The starting design was a 124-residue nanobody modelled against TusB, a sulfurtransferase complex subunit from an unclassified Nitrospirota bacterium. It lay across a helical face of the target, with its CDR3 loop running along the edge of an adjacent strand.

Target sequence: MRKVLYILSKGPAPLSDVLLPKEASPGKDISFLLIQDAVSLEQVPGAQTYALVDDVRARNVRTRFPTVSYRDMLRMIFDADAVIAL

Starting nanobody: QVQLQESGGGLVQTGGSLRLSCKASGRTSSIDVTAWSRQAPGKQREFVASIIPANDETYYSGSVKGRFTVSRDNAKETVYLQMNDLKPEDSAVYYCAAVDLSLLGLPGAEIVYWGRGTQVTVSS

Structure prediction before any mutation:
């Protein structure tokens, strides 16, 4: 199983269809991590989505996604087979 | 771009110690986090330890905490992994990795650089 982590850092602008996974790919485990201004997003096209708690607090926003610490983010980054900016 | 080169691997007996080095070259000022991961034959790569250059904060996996220490030398652009009380299950190829968060501004960019690895073998 290949792990792919997408990191979104920007607010509610249309995401490029070319860069987004269209559907779950066989043999891939896809997750999304929201950081910086992206912690405000309410709609993300993946089932496994997390927000960095530090950025949620810094922006005083509410998120419907589970939050992760900076330590958790580092573990996610280094456990992934690919880490891709969106 | 950043290039990473690991060294210091080798054969050591159970209970022994090794120190690995990861030398970074290229655009090294852009590195936000340096980490060690390892991969044993037939297993998935797993996180070992990381260090944040800005404040020297460190993080360890549960399997190595208390036995391994990550540190760095700014002047030499080198990150170290001191491995003590080594066990046969620590045998793996150890990889150095670096994260460049500035690449988040480039949609589609892969933000992690990986080294080529150094073999550590712990005999019974």
């Amino acid at each position: 199983m290949r792990k792919v982590l997408y990191i979104l850092s920007k607010g509610p602008a249309p995401l490029s269809d070319v860069l987004l996974p269209k559907e779950a790919s066989p043999g891939k485990d896809i997750s999304f991590l929201l950081i910086q201004d992206a912690v405000s997003l309410e709609q993300v096209p993946g089932a496994q989505t997390y927000a960095l708690v530090d950025d949620v607090r810094a922006r005083n926003v509410r998120t419907r996604f589970p939050t992760v610490s900076y330590r958790d983010m580092l573990r996610m980054i280094f456990d992934a087979d690919a880490v891709i900016a969106l | 771009q950043v290039q990473l080169q690991e060294s210091g691997g080798g054969l050591v007996q159970t209970g022994g110690s090794l120190r690995l080095s990861c030398k970074a070259s290229g655009r090294t000022s852009s590195i936000d986090v340096t980490a060690w991961s390892r991969q044993a034959p037939g297993k998935q790569r797993e996180f070992v330890a990381s260090i944040i250059p800005a404040n020297d904060e460190t993080y360890y996996s549960g399997s190595v905490k208390g036995r391994f220490t990550v540190s760095r030398d700014n002047a030499k652009e080198t990150v170290y992994l001191q491995m003590n009380d080594l066990k046969p299950e620590d045998s793996a190829v150890y990889y150095c990795a670096a994260v460049d968060l500035s690449l988040l501004g480039l949609p589609g960019a892969e933000i992690v650089y990986w080294g080529r690895g150094t073999q550590v073998t712990v005999s019974s």

Residues are numbered sequentially along each chain, not by an antibody scheme. All structures and outcomes came from a structure prediction model and may differ from real binding.

On the helical face, the nanobody's Val33, Ala35, Phe47, Ala97 and Val99 gathered around target Phe78. Its Val33 and Tyr59 also met target Leu74, Tyr59 reached Arg71, and Ile52 rested on Tyr70. Along the strand, CDR3 residues Gly108 and Ala109 made backbone hydrogen bonds to target Ala85, as Ile111 did to Val83, against which Ile111 and Val112 also packed. Nanobody Leu104 lay on target Ile7 and Ala85, and Pro107 on Leu19. Framework Arg45 bonded to the backbone of target Ala80 and formed a salt bridge with Asp81. Each mutant was compared with the parent sequence, meaning the best design up to that point.

The p.Ile52Val mutant ranked level with the starting design and was not retained. In CDR2, isoleucine had rested on target Tyr70, whereas valine, one carbon shorter, made no lasting contact. That interaction therefore seemed to contribute little.

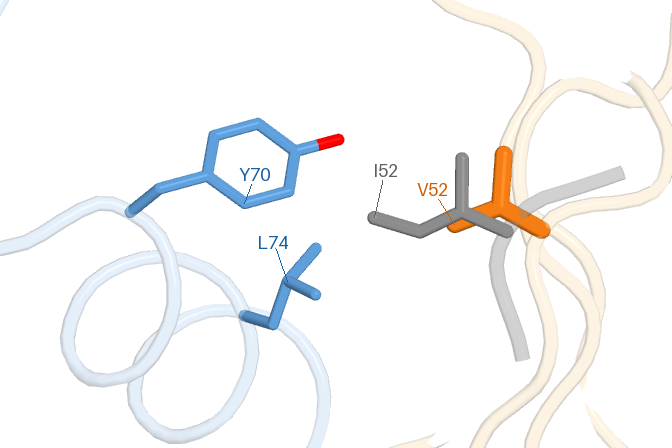
The p.Ile52Val mutation beside target Tyr70 and Leu74, with the old side chain gray, the new one orange and target residues blue. Here and below, any dashes link polar atoms that lie close in one sampled model; the discussion ignores those that don't recur across predictions.

With p.Gly105Glu, predicted affinity rose, and this mutant became the parent sequence. The CDR3 glycine had only grazed Lys10, in a target loop. Glutamate supplied the reach and negative charge to form a salt bridge with that lysine, the likely source of the gain.

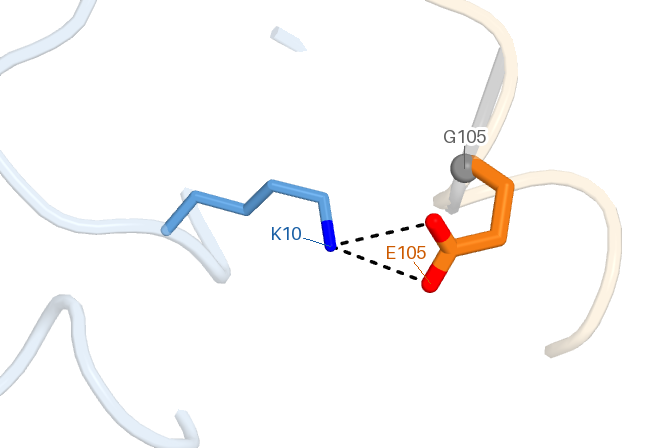
The p.Gly105Glu mutation beside target Lys10.

The calculation strongly disfavored p.Gly108Ser. Serine kept the backbone hydrogen bond to target Ala85, so the contacts did not explain the penalty. Glycine can adopt backbone angles that strain other residues, and CDR3 may have needed that freedom where it joined the target strand.

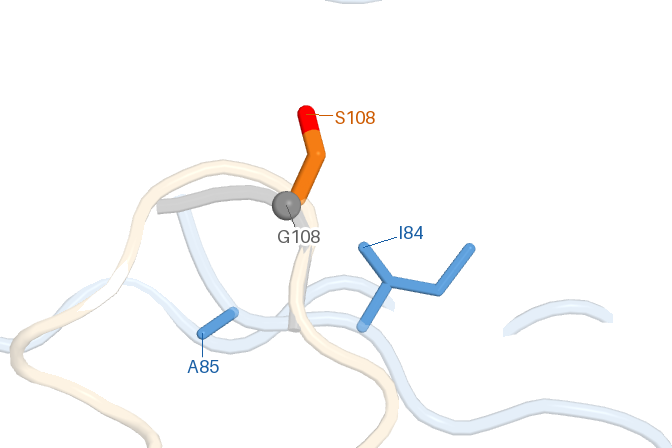
The p.Gly108Ser mutation beside target Ile84 and Ala85.

A mutant combining p.Glu105Tyr and p.Ile111Gln ranked far lower than the parent sequence. Tyrosine gave up the salt bridge to target Lys10, instead packing on Ser9, Ile35 and Gln36 and hydrogen bonding to the last. Glutamine still lay against target Val83 but lacked the backbone bond that isoleucine had made. Although nanobody Pro107 gained target Leu86, Gly108 and Leu104 lost their interactions with Ala85, and Ile52 left Tyr70. Loss of the charge pair and loosening of the strand pairing were both plausible causes, and the mutations could not be judged separately.

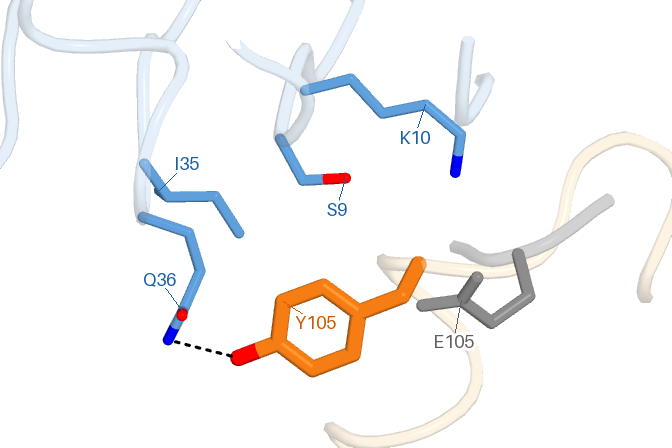
The p.Glu105Tyr mutation among target Ser9, Lys10, Ile35 and Gln36.

The p.Leu104Tyr mutant underperformed by a wide margin in silico. Leucine had sat between target Ile7 and Ala85; tyrosine kept Ile7 but traded Ala85 for Ser9 and Ile35. Elsewhere, nanobody Pro107 gained target Leu19, while Phe47 lost a contact with Arg75. The long, polar-tipped ring may have fitted this nonpolar site poorly and shifted the nanobody.

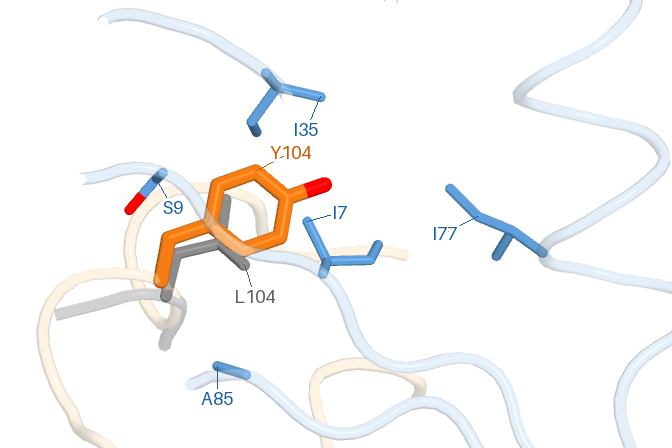
The p.Leu104Tyr mutation among target Ile7, Ser9, Ile35, Ile77 and Ala85.

Predicted affinity fell sharply when p.Gly108Arg was paired with p.Ala109Val. Both positions kept their backbone bonds to target Ala85, and arginine added a hydrogen bond to the backbone of target Leu19. Since serine alone had been costly at 108, removal of the glycine was a reasonable suspect, although the valine's effect remained unknown.

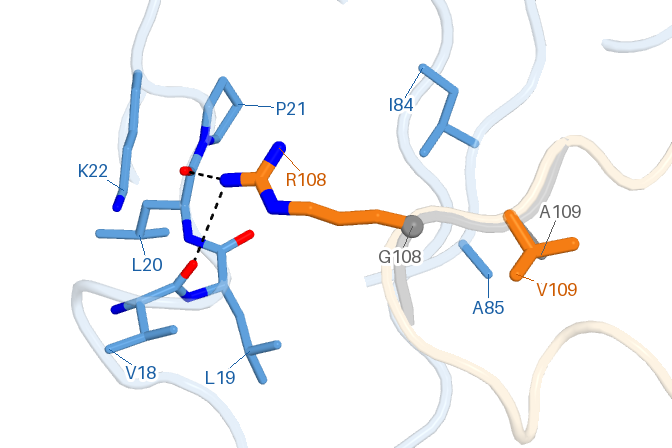
The p.Gly108Arg and p.Ala109Val mutations near target Leu19, Ile84 and Ala85.

The p.Val112Tyr mutant ranked far worse. Valine had packed against target Val83 near the end of CDR3, but with tyrosine the model could not place the nanobody reliably. There may have been too little room for a rigid aromatic ring beside the strand.

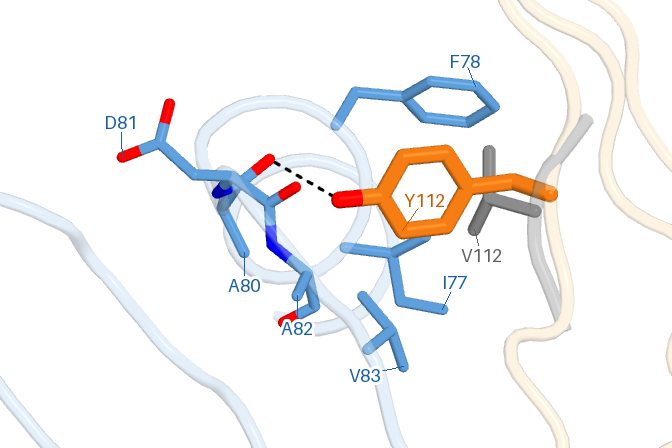
The p.Val112Tyr mutation near target Ile77, Phe78, Ala82 and Val83.

Introducing p.Leu106Met left the ranking essentially unchanged, and leucine was kept. Both side chains merely brushed target Ala85, so exchanging one hydrophobic residue for another had little apparent bearing on the interface.

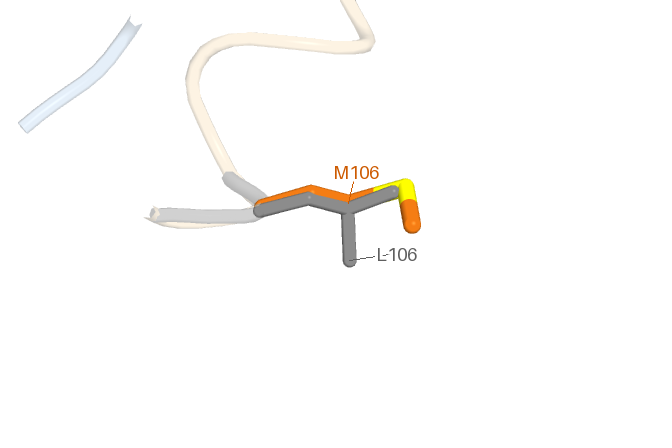
The p.Leu106Met mutation, with no target residue near enough to be drawn.

Together, p.Ala35Leu and p.Ser50Ile were heavily disfavored by the calculation. The CDR1 alanine had packed on target Phe78, and the CDR2 serine had just reached Leu74. With both enlarged, no dependable binding mode emerged. The extra bulk probably crowded the helical face, though either mutation could have been responsible.

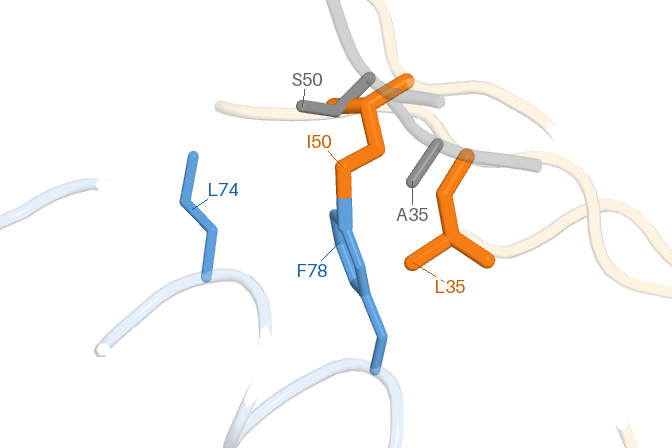
The p.Ala35Leu and p.Ser50Ile mutations beside target Leu74 and Phe78.

The p.Pro107Ala mutant ranked about the same as the parent sequence and was set aside. Proline had made only glancing contact with target Ala85, and alanine did likewise with Ala85 and Leu86, while nanobody Phe47 lost target Arg75. The rigid proline ring thus appeared dispensable here.

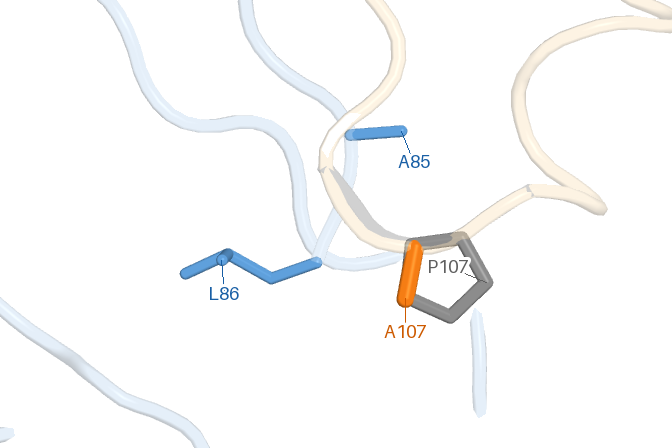
The p.Pro107Ala mutation beside target Ala85 and Leu86.

With p.Ala109Gly, predicted affinity dropped steeply. The backbone bond to target Ala85 persisted, leaving no lost contact to account for the result. Glycine favors strand conformations poorly, and a second one next to Gly108 may have made this segment too flexible.

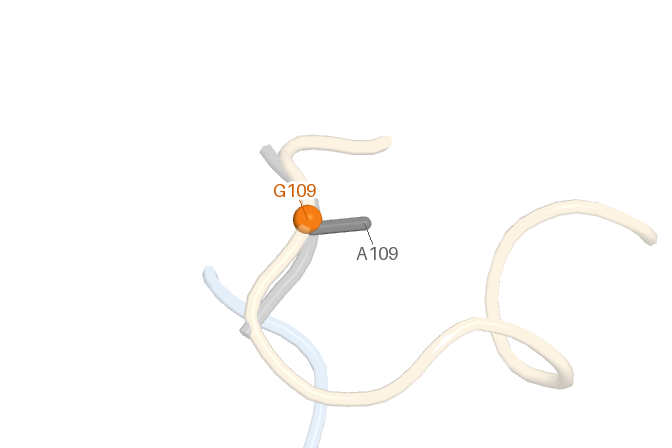
The p.Ala109Gly mutation, with no target residue within drawing range.

The combination of p.Ala97Val and p.Leu104Ala ranked much lower. Valine still packed on target Phe78, but alanine at 104 gave up Ile7 and Ala85, making a hydrogen bond from its backbone to target Ser9 instead. Nanobody Val99, Leu101 and Pro107 gained target Ile77, Met73 and Leu86, respectively, while Phe47 lost Arg75 and Tyr59 lost Leu74. An underfilled site at 104 or crowding at 97 could each have prompted this rearrangement.

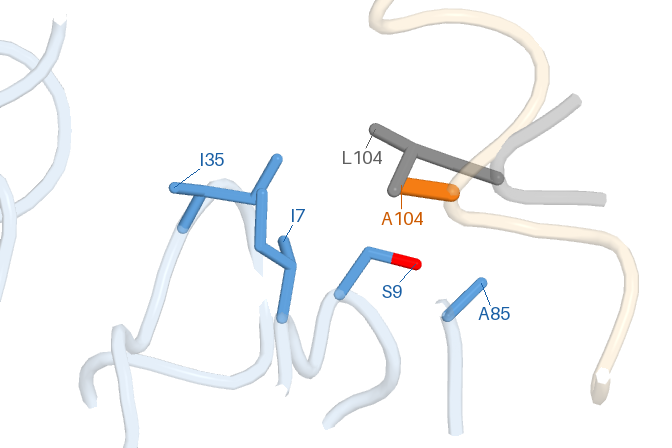
The p.Leu104Ala mutation among target Ile7, Ser9, Ile35 and Ala85.

A mutant carrying p.Thr34Ser and p.Ala109Thr outperformed the parent sequence in silico and replaced it. Position 34, in CDR1, had no consistent target contact before or after, and 109 kept its backbone bond to target Ala85. The contacts changed elsewhere: nanobody Ser37 and Glu110 gained hydrogen bonds to the backbones of target Phe78 and Val83, respectively, and Pro107 packed on Leu86. Meanwhile, nanobody Arg45 released target Ala80 and Asp81, and Ile52 left Tyr70. Threonine's preference for strands may have steadied the pairing, but neither mutation was tested alone, and the similarly branched valine had appeared only alongside Arg108.

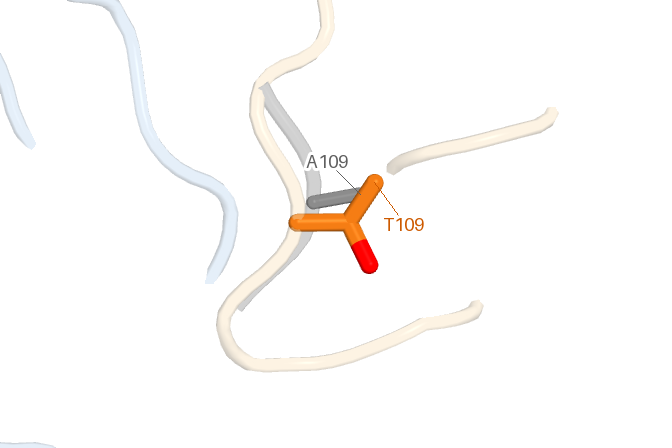
The p.Ala109Thr mutation, with no target residue close enough to be shown.

In this new background, p.Gly108Ser again ranked far worse. The backbone bond to target Ala85 survived and nanobody Ile52 regained Tyr70, but Pro107 lost target Leu86 and Gln44 lost a hydrogen bond to Lys3. The repeated penalty supported the inference that this position needed glycine's flexibility or small size.

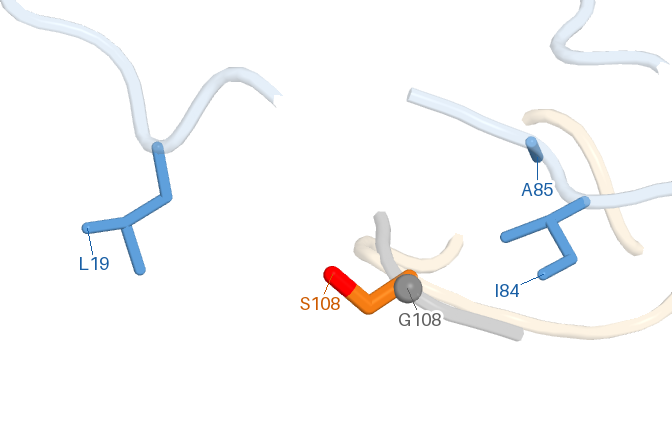
The p.Gly108Ser mutation near target Leu19, Ile84 and Ala85.

Predicted affinity fell with p.Val112Arg. Arginine kept valine's contact with target Val83, added packing on Ile77 and Ala82, and hydrogen bonded to the backbones of Ile77, Ala80 and Asp81. Nanobody Arg45 also recovered target Ala80. However, Ser37 lost its bond to target Phe78, Gln44 its bond to Lys3, and Glu110 its packing on Ala82. A flexible side chain apparently found room where tyrosine had not, but displacing neighbors and partly burying a charge may have cost more than the new bonds returned.

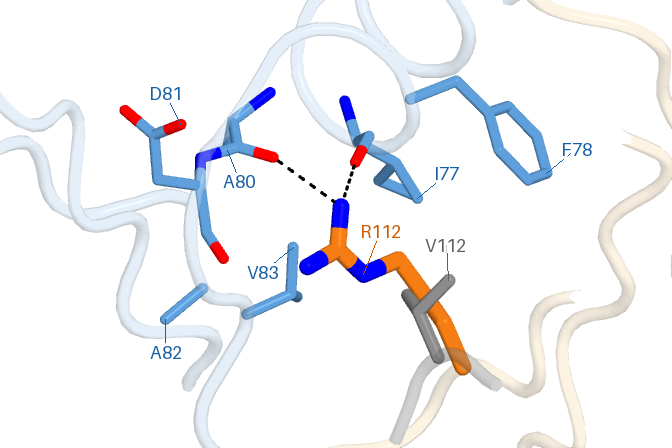
The p.Val112Arg mutation among target Ile77, Phe78, Ala80, Asp81, Ala82 and Val83.

The mutant with p.Val99Thr and p.Val112Trp greatly underperformed in silico. The two valines had packed on target Phe78 and Val83, respectively, and without them the predicted placement became uncertain. Tryptophan probably met the same lack of space as tyrosine, although a hydroxyl near Phe78 could also have contributed.

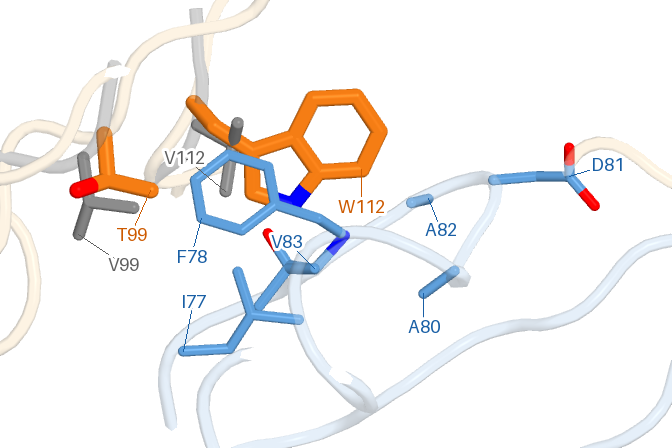
The p.Val99Thr and p.Val112Trp mutations near target Ile77, Phe78 and Val83.

The calculation was indifferent to p.Leu106Arg, which was not carried forward. Like leucine and methionine, arginine only skimmed target Ala85. Tolerance of a charge suggested that this side chain pointed mostly toward solvent.

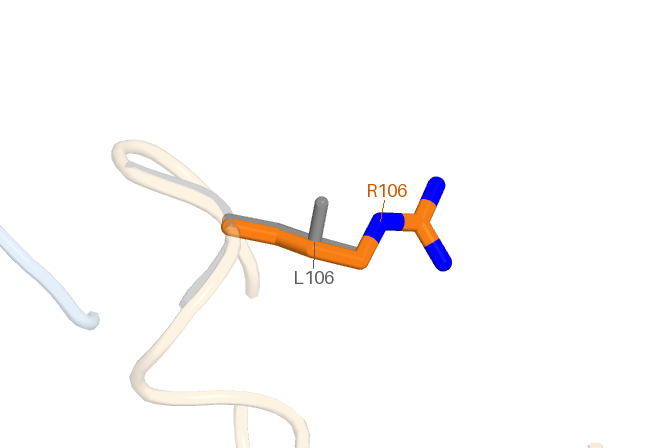
The p.Leu106Arg mutation, with no target residue lying close enough to draw.

The p.Val99Leu mutant ranked higher and became the parent sequence. Valine had packed on target Phe78, whereas leucine only lightly touched Ile77 and Phe78, so the contacts did not explain the improvement. The longer nonpolar side chain may have supported the fold of CDR3.

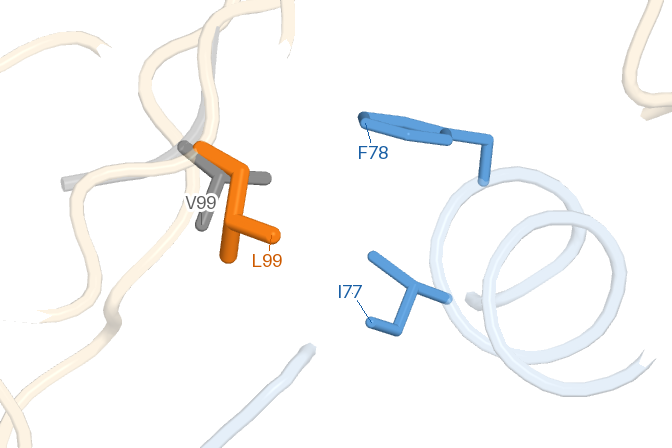
The p.Val99Leu mutation beside target Ile77 and Phe78.

The best design overall thus carried p.Thr34Ser, p.Val99Leu, p.Gly105Glu and p.Ala109Thr. It ranked far better than the starting design, and its interface was predicted with confidence.

Final nanobody: QVQLQESGGGLVQTGGSLRLSCKASGRTSSIDVSAWSRQAPGKQREFVASIIPANDETYYSGSVKGRFTVSRDNAKETVYLQMNDLKPEDSAVYYCAALDLSLLELPGTEIVYWGRGTQVTVSS

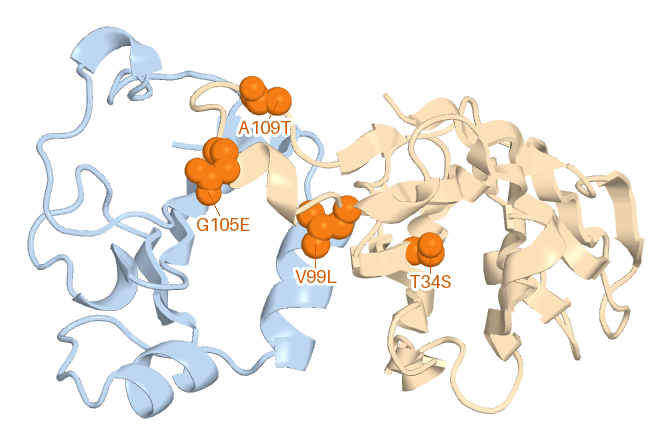
The final complex, with the target pale blue, the nanobody pale orange and the side chains that differ from the start as orange spheres.

Overall, the predictions favored a binder that held both the helical face and the strand edge of TusB. Target Phe78 was enclosed by nanobody Val33, Ala35, Phe47, Ala97 and Trp114, with Ser37 bonded to its backbone and Tyr59 covering nearby Tyr70, Arg71 and Leu74. Leucine was preferred to valine at 99, whereas enlarging 35, 50 or 97 was disfavored, though only in double mutants. Along target Val83 and Ala85, the model favored backbone pairing through nanobody residues 108 to 111, with glycine at 108, threonine at 109 (in company with Ser34), isoleucine at 111 and a compact valine at 112. It also favored a medium-sized aliphatic residue at 104 against target Ile7, and a negative charge at 105 facing Lys10. Positions 52, 106 and 107 tolerated the substitutions tried. The changes to avoid, by these predictions, were a side chain at 108, glycine at 109, tyrosine at 104, and aromatic or long charged residues at 112, even where they added contacts.